Side-chain swaps in a minibinder against an Hsp90 ATPase activator homologue

The binder covers a surface made mostly of helices and loops, where exposed nonpolar side chains lie among many acidic ones. This surface belongs to an Actinomycetes protein, the Activator of Hsp90 ATPase homologue 1/2-like C-terminal domain-containing protein.

Target sequence, possibly a single domain of that protein: MESRRGTVFTTGDGRTAIRFERLLPHPPEDVWRAITDPARLSSWFPAVVDLDRPVGSELFFAVTEEQQRRYGMADDPDRKPNGRLLRSEPPTVLEYEWAGETLSWEIARTPTGSRLVFTNVLSDPEAAGPAAAGWEAGLEVVEAQLDGRPITWDPLNRAEELAAAYE

Starting minibinder, 77 residues: SKRKVKKERKVKMTFLIYGKDGKKQEVTADVTAKDVEEDGKDFFEVVLSLNGKEAEFTASNWWDLIQKAHVKAKKLL

Predicted starting complex, target first:
Amino acid sequence: MESRRGTVFTTGDGRTAIRFERLLPHPPEDVWRAITDPARLSSWFPAVVDLDRPVGSELFFAVTEEQQRRYGMADDPDRKPNGRLLRSEPPTVLEYEWAGETLSWEIARTPTGSRLVFTNVLSDPEAAGPAAAGWEAGLEVVEAQLDGRPITWDPLNRAEELAAAYE
Amino acid sequence: SKRKVKKERKVKMTFLIYGKDGKKQEVTADVTAKDVEEDGKDFFEVVLSLNGKEAEFTASNWWDLIQKAHVKAKKLL
């Protein structure tokens, strides 16, 4: 069944994870573009990254312009790779590491569009609430963009608002 | 084990925080973050200052840092 809120659970090896499921009235290839295209990612994803690389590639997740403006952060000029592309099977499977965490995206075709399943395996269980809020806010933007609805709100403000719901 | 502070950065972070009356407000905190390496792990040691109060915490990455800073800023209001 469709669920708006993420589920926090413990993996078999004892790590904390967050999972979201969405039934989307859009074909898998459109959903794939929403989670991989840099122009689409810039509206909702909490880093700048190039995912169009061979599997096994090291990845550089960079601070976004909005994070720099809002939180005063900038990339270290000496920064090292901070991720790795684990799987990329368009339009159905995308999996990568970022800063010691795993992000997994699965897109299945359905009669009415797609089923999207997103899982984040966390490095720090204390981050589960704030991380879930951030992902929920991001998915709201993804859904609005797919639906052709304008983004008239600030997704970072929305994530901070949702944090209370995950306390 | 060997601990090395690789760098220190000072920034201002602005958050949206709900007040007791349910209204939201923008809050700006002063944040000092040290990039630390210890036992092969990279992480941040953080001091957040708001309204003359301080909170300390660690974070495993930048996103984790922002989320924890938000929680600490709310507590210091």
């Amino acid at each position: 069944m469709e669920s708006r809120r993420g589920t926090v659970f413990t993996t078999g090896d004892g790590r904390t994870a967050i999972r979201f499921e969405r039934l989307l009235p859009h074909p898998p290839e459109d959903v794939w573009r929403a989670i991989t295209d840099p122009a689409r990612l810039s509206s909702w994803f909490p880093a700048v990254v190039d995912l169009d690389r061979p599997v096994g590639s090291e990845l550089f997740f960079a601070v976004t312009e909005e994070q720099q403006r809002r939180y005063g952060m900038a990339d270290d000029p000496d920064r090292k790779p901070n991720g790795r592309l684990l799987r990329s099977e368009p339009p159905t499977v995308l999996e990568y590491e970022w800063a010691g965490e795993t992000l997994s995206w699965e897109i299945a075709r359905t009669p009415t569009g797609s089923r999207l399943v997103f899982t984040n395996v966390l490095s720090d269980p204390e981050a589960a609430g704030p991380a879930a809020a951030g992902w929920e806010a991001g998915l709201e933007v993804v859904e609005a963009q797919l639906d052709g609805r304008p983004i008239t709100w600030d997704p970072l403000n929305r994530a901070e608002e949702l944090a209370a719901a995950y306390e | 084990s060997k601990r090395k502070v690789k760098k220190e950065r000072k920034v201002k972070m602005t958050f949206l925080i709900y007040g007791k009356d349910g209204k939201k407000q923008e809050v700006t905190a002063d944040v000092t973050a040290k990039d630390v390496e210890e036992d092969g792990k990279d992480f941040f040691e953080v001091v957040l200052s708001l309204n003359g109060k301080e909170a300390e915490f660690t974070a495993s990455n930048w996103w984790d840092l922002i989320q924890k800073a938000h929680v600490k800023a709310k507590k210091l209001l």

The binder's first strand runs past target R70, Y71 and M73 and on to target N157, E160 and E161. Its helix sets W62 and W63 against target P46, V63, M73 and W98, then continues past target D124 and P130. The structures and binding effects described here are all computed, and only experiments could confirm them. Each design is made from the best design so far and compared with it.

1. With E26K and K68L together, the design is predicted to bind far better. Binder position 26, on the second strand, has no lasting contact with the target in either form. On the helix, K68 gives up a salt bridge with target D124, and the leucine lies against target E126 and A127 instead. Elsewhere, binder N61 and W63 gain hydrogen bonds to the backbone of target A99 and P46, respectively, while binder Y18 loses one to target E161. Leucine plausibly suits the nonpolar patch formed by an alanine and the carbon stem of a glutamate, although neither swap is tested alone. Both are carried forward.

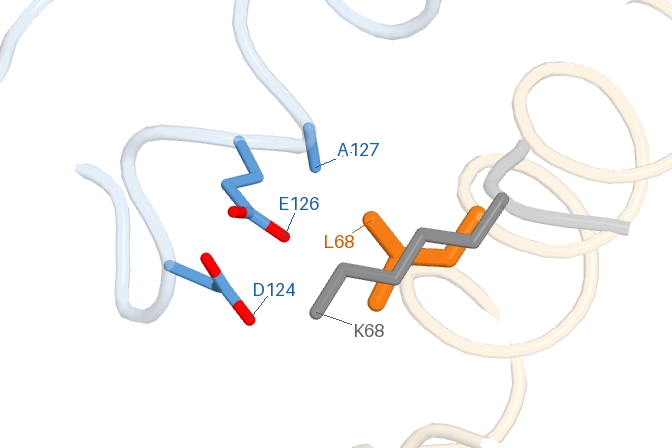
K68L beside target D124, E126 and A127, with the old side chain in gray, the new one in orange and target residues in blue. Throughout, dashed lines are the polar contacts of just the one model drawn; the description keeps to bonds found in a majority of the models.

2. The helix swaps I66Y and V71E give a design that is predicted to bind far worse. Beforehand, binder I66 rests on target Y71 and M73, and binder V71 on target P130. Afterward the binder cannot be placed reliably, so there are no new contacts to interpret. One possible cause is that glutamate brings a negative charge to a nonpolar contact on an already acidic surface, but the tyrosine may contribute too. Neither swap is kept.

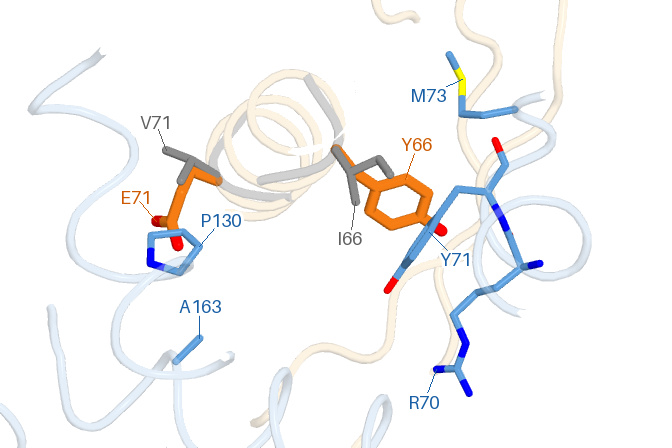
I66Y and V71E laid onto the earlier design's pose, with target R70, Y71, M73, P130 and A163.

3. Pairing T14S with I66W leaves predicted binding about the same. Binder T14 has a backbone-to-backbone hydrogen bond with target R70, whereas S14 only grazes target E160. The binder shifts, and W66 meets target P130, A159 and E160 in place of Y71 and M73. Binder F15 and L16 lose contacts, while binder K6 gains a salt bridge with target D76 and binder V11 reaches target Y71. The gains appear to offset the losses, and the best design so far stands.

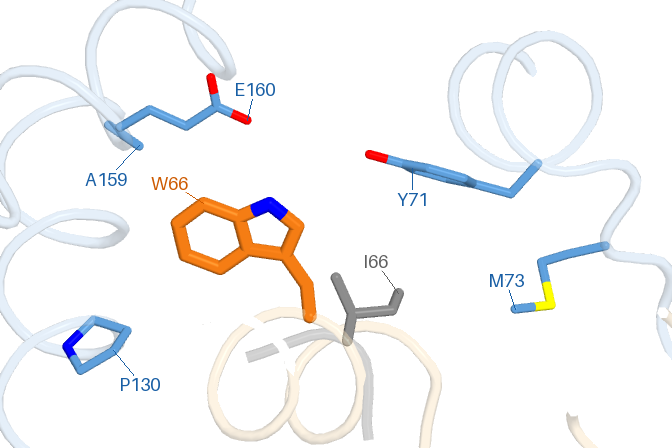
I66W with target Y71, M73, P130, A159 and E160.

4. A design carrying N61H and I66E is predicted to bind worse. In the loop before the binder's helix, H61 touches target W98 and A99 but lacks the asparagine's hydrogen bond to the A99 backbone. Binder E66 forms a hydrogen bond with target Y71 and no longer reaches target M73. The binder also moves, separating its T14 from target R70 and its F15 from target Y71. A carboxylate is probably a poor substitute for isoleucine among these largely nonpolar groups, though the cost cannot be divided between the swaps. Both are dropped.

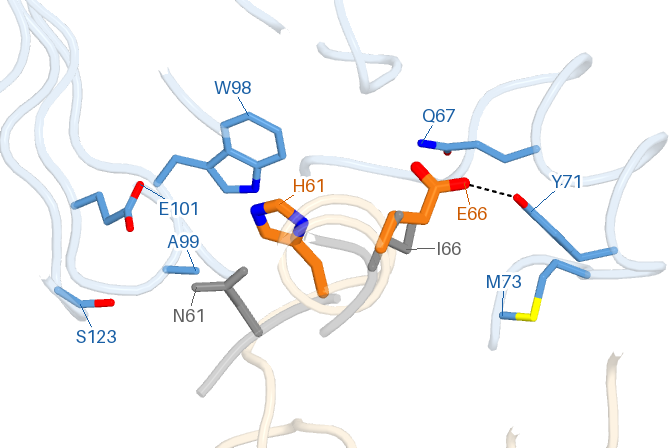
N61H and I66E with target Q67, Y71, M73, W98, A99, E101 and S123.

5. With D64T alone, the binder is predicted to bind better. Near the start of its helix, D64 makes a hydrogen bond to target S123 but sits close to the negative charges of target E101 and D124. Threonine keeps that bond and adds one to target E101, and binder L68 now also touches target D124. The likely lesson is that a neutral hydroxyl removes repulsion while preserving useful polar contact. T64 joins the best design so far.

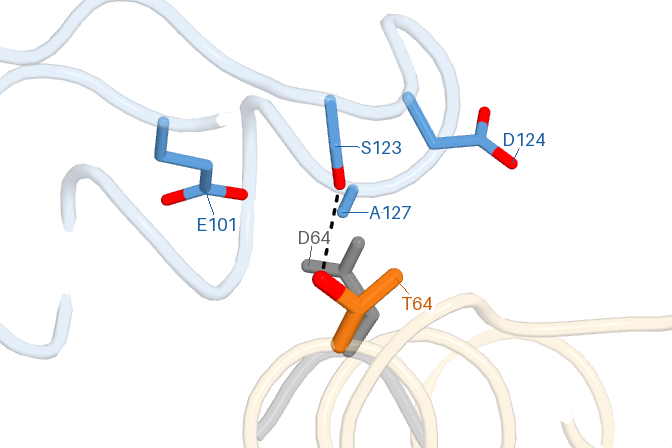
D64T among target E101, S123, D124 and A127.

6. The strand swap M13R is predicted to make binding worse. Both side chains lie against target Y71, but with arginine present, neighboring binder F15 loses its own contact with that ring. A new contact between binder V71 and target E126 evidently does not compensate. Flexible, uncharged methionine may be better at sharing the tyrosine with F15, and it stays.

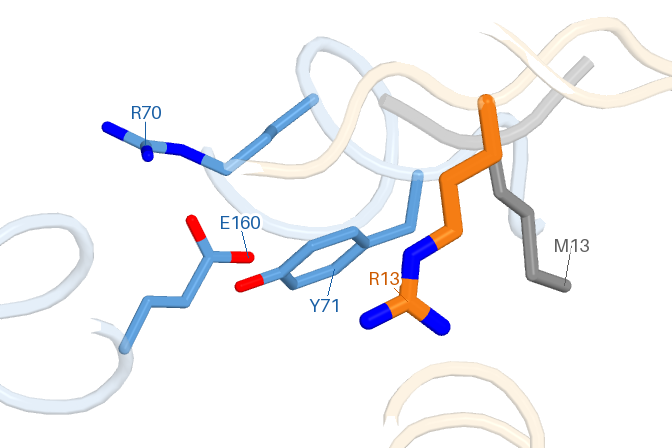
M13R near target R70, Y71 and E160.

7. After K2N, the design is predicted to bind about as well as before. This position lies in a loop at the binder's amino terminus, where neither lysine nor asparagine holds a contact with the target. The charge there seems to matter little, and the swap is not adopted from this design.

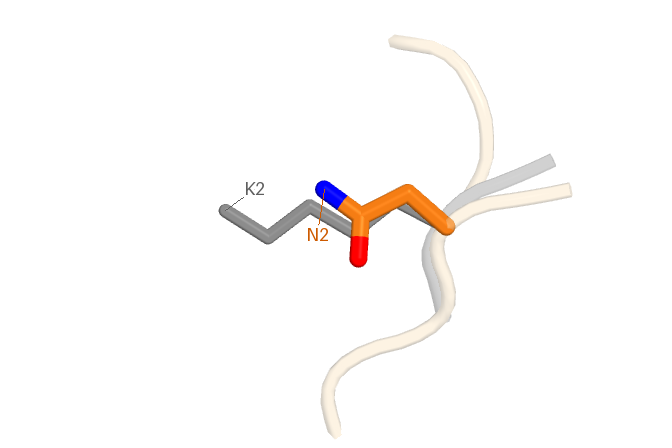
K2N, with no target residue near enough to draw.

8. Predicted binding is essentially unchanged by K12R. Although it belongs to the binder's interface strand, either residue only brushes target R70, Y71 and G72. Exchanging one long, positive side chain for another presumably offers the target nothing new, so K12 remains.

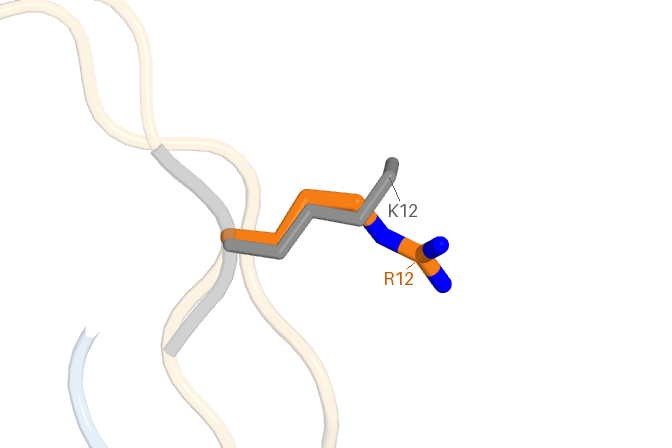
K12R, with no target residue within drawing distance.

9. Combining K12M with L16Y yields a design predicted to bind neither better nor worse. Binder M12 skims the same target residues as the lysine. Binder Y16 keeps the leucine's contact with target N157 and its backbone hydrogen bond to target E160, though it no longer nestles against that glutamate. A bond made by the backbone can survive a change of side chain, which may explain the tolerance. The swaps are set aside.

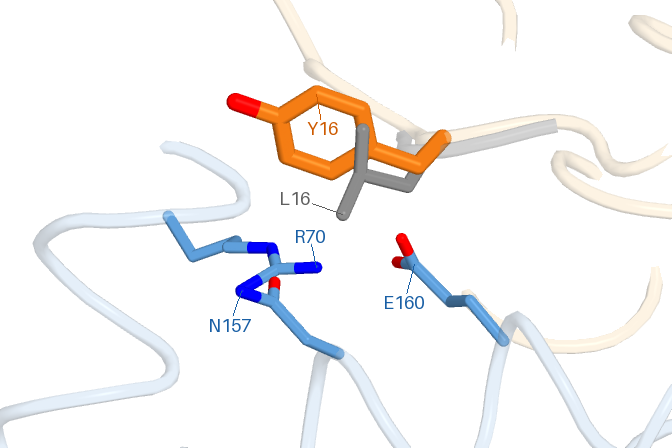
L16Y with target R70, N157 and E160.

10. The R9Q design is predicted to bind much like the best design so far. On the first strand, binder R9 has no persistent partner, while glutamine forms a hydrogen bond to the backbone of target A74. Binder W62 also gains contacts with target F61 and Q67, and binder L65 with target M73. These additions do not explain the flat result, and they show that a richer set of contacts need not improve a prediction. R9 is retained.

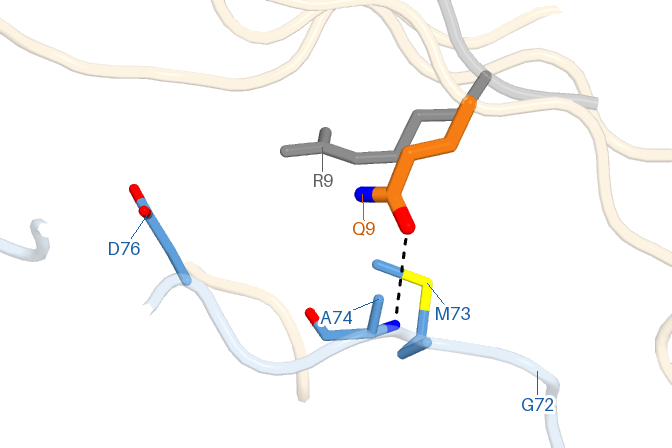
R9Q beside target G72, M73, A74 and D76.

11. When Y18F and W63A are made together, the design is predicted to bind worse. Binder F18 lies on target E160 and E161 just as the tyrosine does. Binder W63 spans target P46, W98 and W135 and donates a hydrogen bond to the P46 backbone, whereas alanine merely touches P46. Binder T64 also loses its bond to target S123. Shortening position 63 to a methyl group is the likelier cause, since alanine offers neither reach nor a polar side chain, but Y18F is not tested separately. Neither is carried forward.

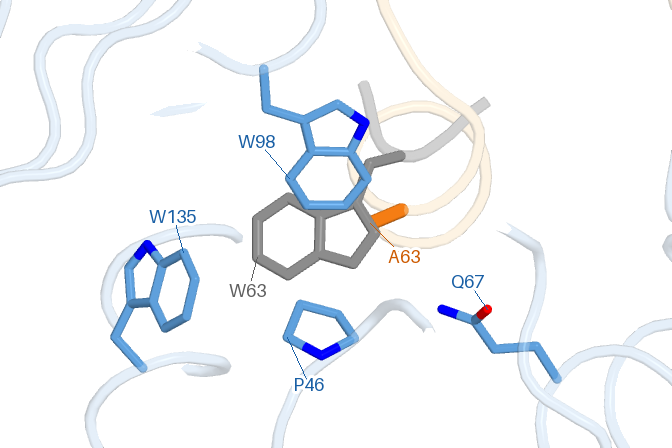
W63A with target P46, Q67, W98 and W135.

12. With K2N and V11F, the binder is predicted to bind better. Its position 2 still has no stable contact, and K2N alone makes no clear difference in design 7, which points to V11F. Valine and phenylalanine both rest on target G72, so the list of partners does not explain the gain. Glycine leaves the backbone exposed, and a flat ring may cover it more fully than valine can. Both swaps enter the best design so far.

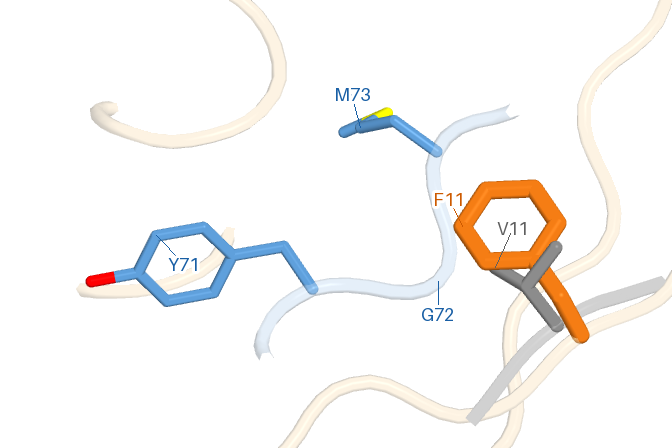
V11F next to target Y71, G72 and M73.

13. F11K together with M13W is predicted to make binding far worse. Binder K11 still meets target G72. Binder W13 keeps the contact with target Y71, bonds to its backbone and also reaches target M73. Farther along the strand, however, binder T14 loses its backbone bond with target R70, and binder F15 leaves target Y71. The bulky tryptophan may displace the strand, the lysine may cover the glycine poorly, or both. The swaps are discarded.

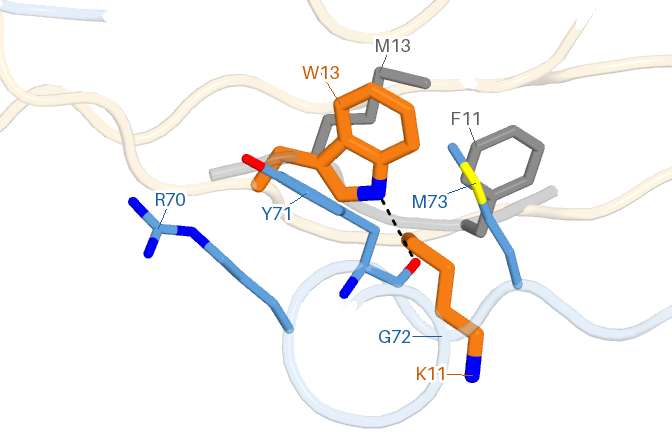
F11K and M13W with target R70, Y71, G72 and M73.

14. The design with N61S and W63Q is predicted to bind about equally well. Binder S61 loses the asparagine's hydrogen bond to the backbone of target A99, but neighboring binder S60 takes it over. Binder Q63 gives up the tryptophan's backbone partner and much of its broad contact, yet lies against target P46 and W98 and bonds to target Q67. Set beside design 11, this suggests that position 63 can do without a ring if its side chain still reaches target W98 and finds a polar partner. With no net gain, N61 and W63 stay.

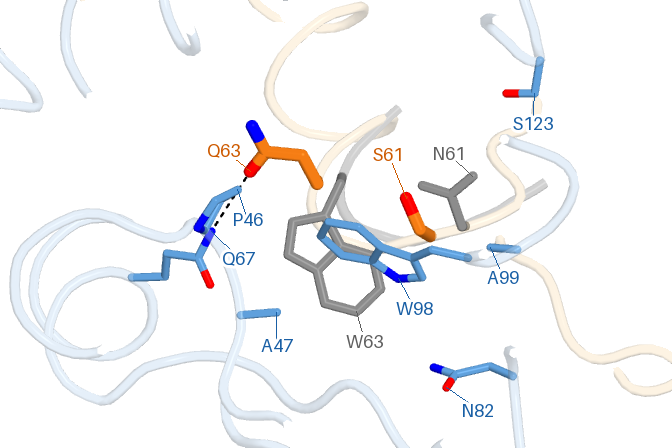
N61S and W63Q with target P46, A47, Q67, N82, W98, A99 and S123.

15. On its own, K75G gives a design predicted to bind worse. Near the end of the binder's helix, K75 forms a salt bridge with target E126, and glycine makes no replacement contact. Losing that charge pair is the simplest explanation, though glycine's flexibility could also loosen the helix. The lysine is kept.

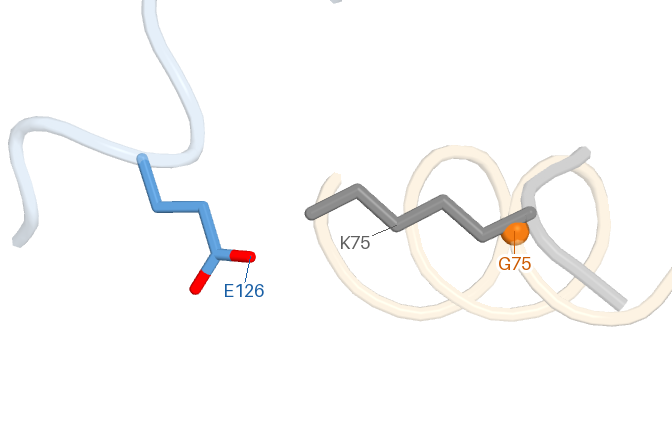
K75G with target E126.

16. With M13K and F15D, the design is predicted to bind far worse. Binder M13 and F15 both lean on target Y71. Lysine maintains that contact, but aspartate abandons it and puts a negative charge near target E160. Binder F11 also parts from target G72, and binder T14 from target R70. The swaps are not separated, but together they appear to break up the nonpolar cluster that seats the strand. Neither is kept.

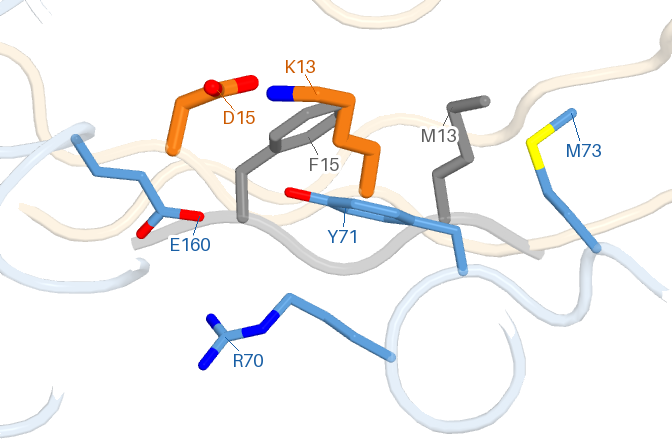
M13K and F15D with target R70, Y71, M73 and E160.

The best design overall is design 12, which carries K2N, V11F, E26K, D64T and K68L. It is predicted to bind far better than the start, and its interface is modelled with confidence.

Final sequence: SNRKVKKERKFKMTFLIYGKDGKKQKVTADVTAKDVEEDGKDFFEVVLSLNGKEAEFTASNWWTLIQLAHVKAKKLL

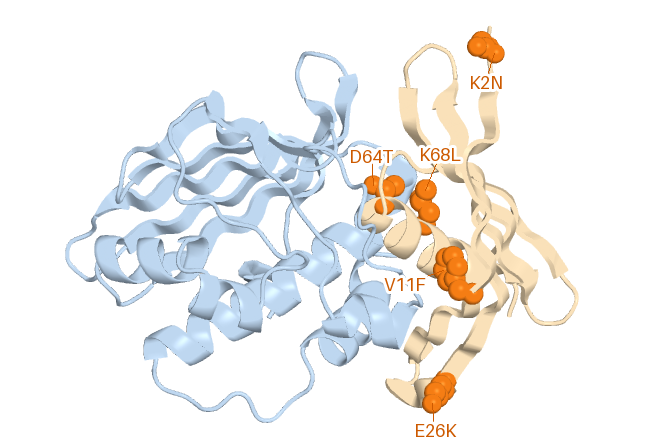
The whole final complex, with the target in pale blue, the binder in pale orange and the side chains that differ from the start as orange spheres.

Along the binder's strand, the predictions favor nonpolar side chains: F11 over target G72, with M13 and F15 around target Y71. Backbone hydrogen bonds from binder T14 and L16 accompany them. From the helix, W62 and I66 cover target M73, and binder V71 covers target P130. Position 63 appears to need reach and hydrogen bonding, supplied by tryptophan or, alongside N61S, by glutamine. By the target's acidic residues, the favored binder has neutral T64, nonpolar L68 (tested only with E26K) and positive K75, with its K72 and K74 making further salt bridges.

The predictions argue against charge in the nonpolar contacts, since every design that puts it at binder position 11, 13, 15, 66 or 71 fares worse, although most of these carry paired swaps. They also disfavor aspartate at 64, glycine at 75 and probably alanine at 63. Binder positions 2, 9, 12 and 16 accept the swaps tried with little predicted effect.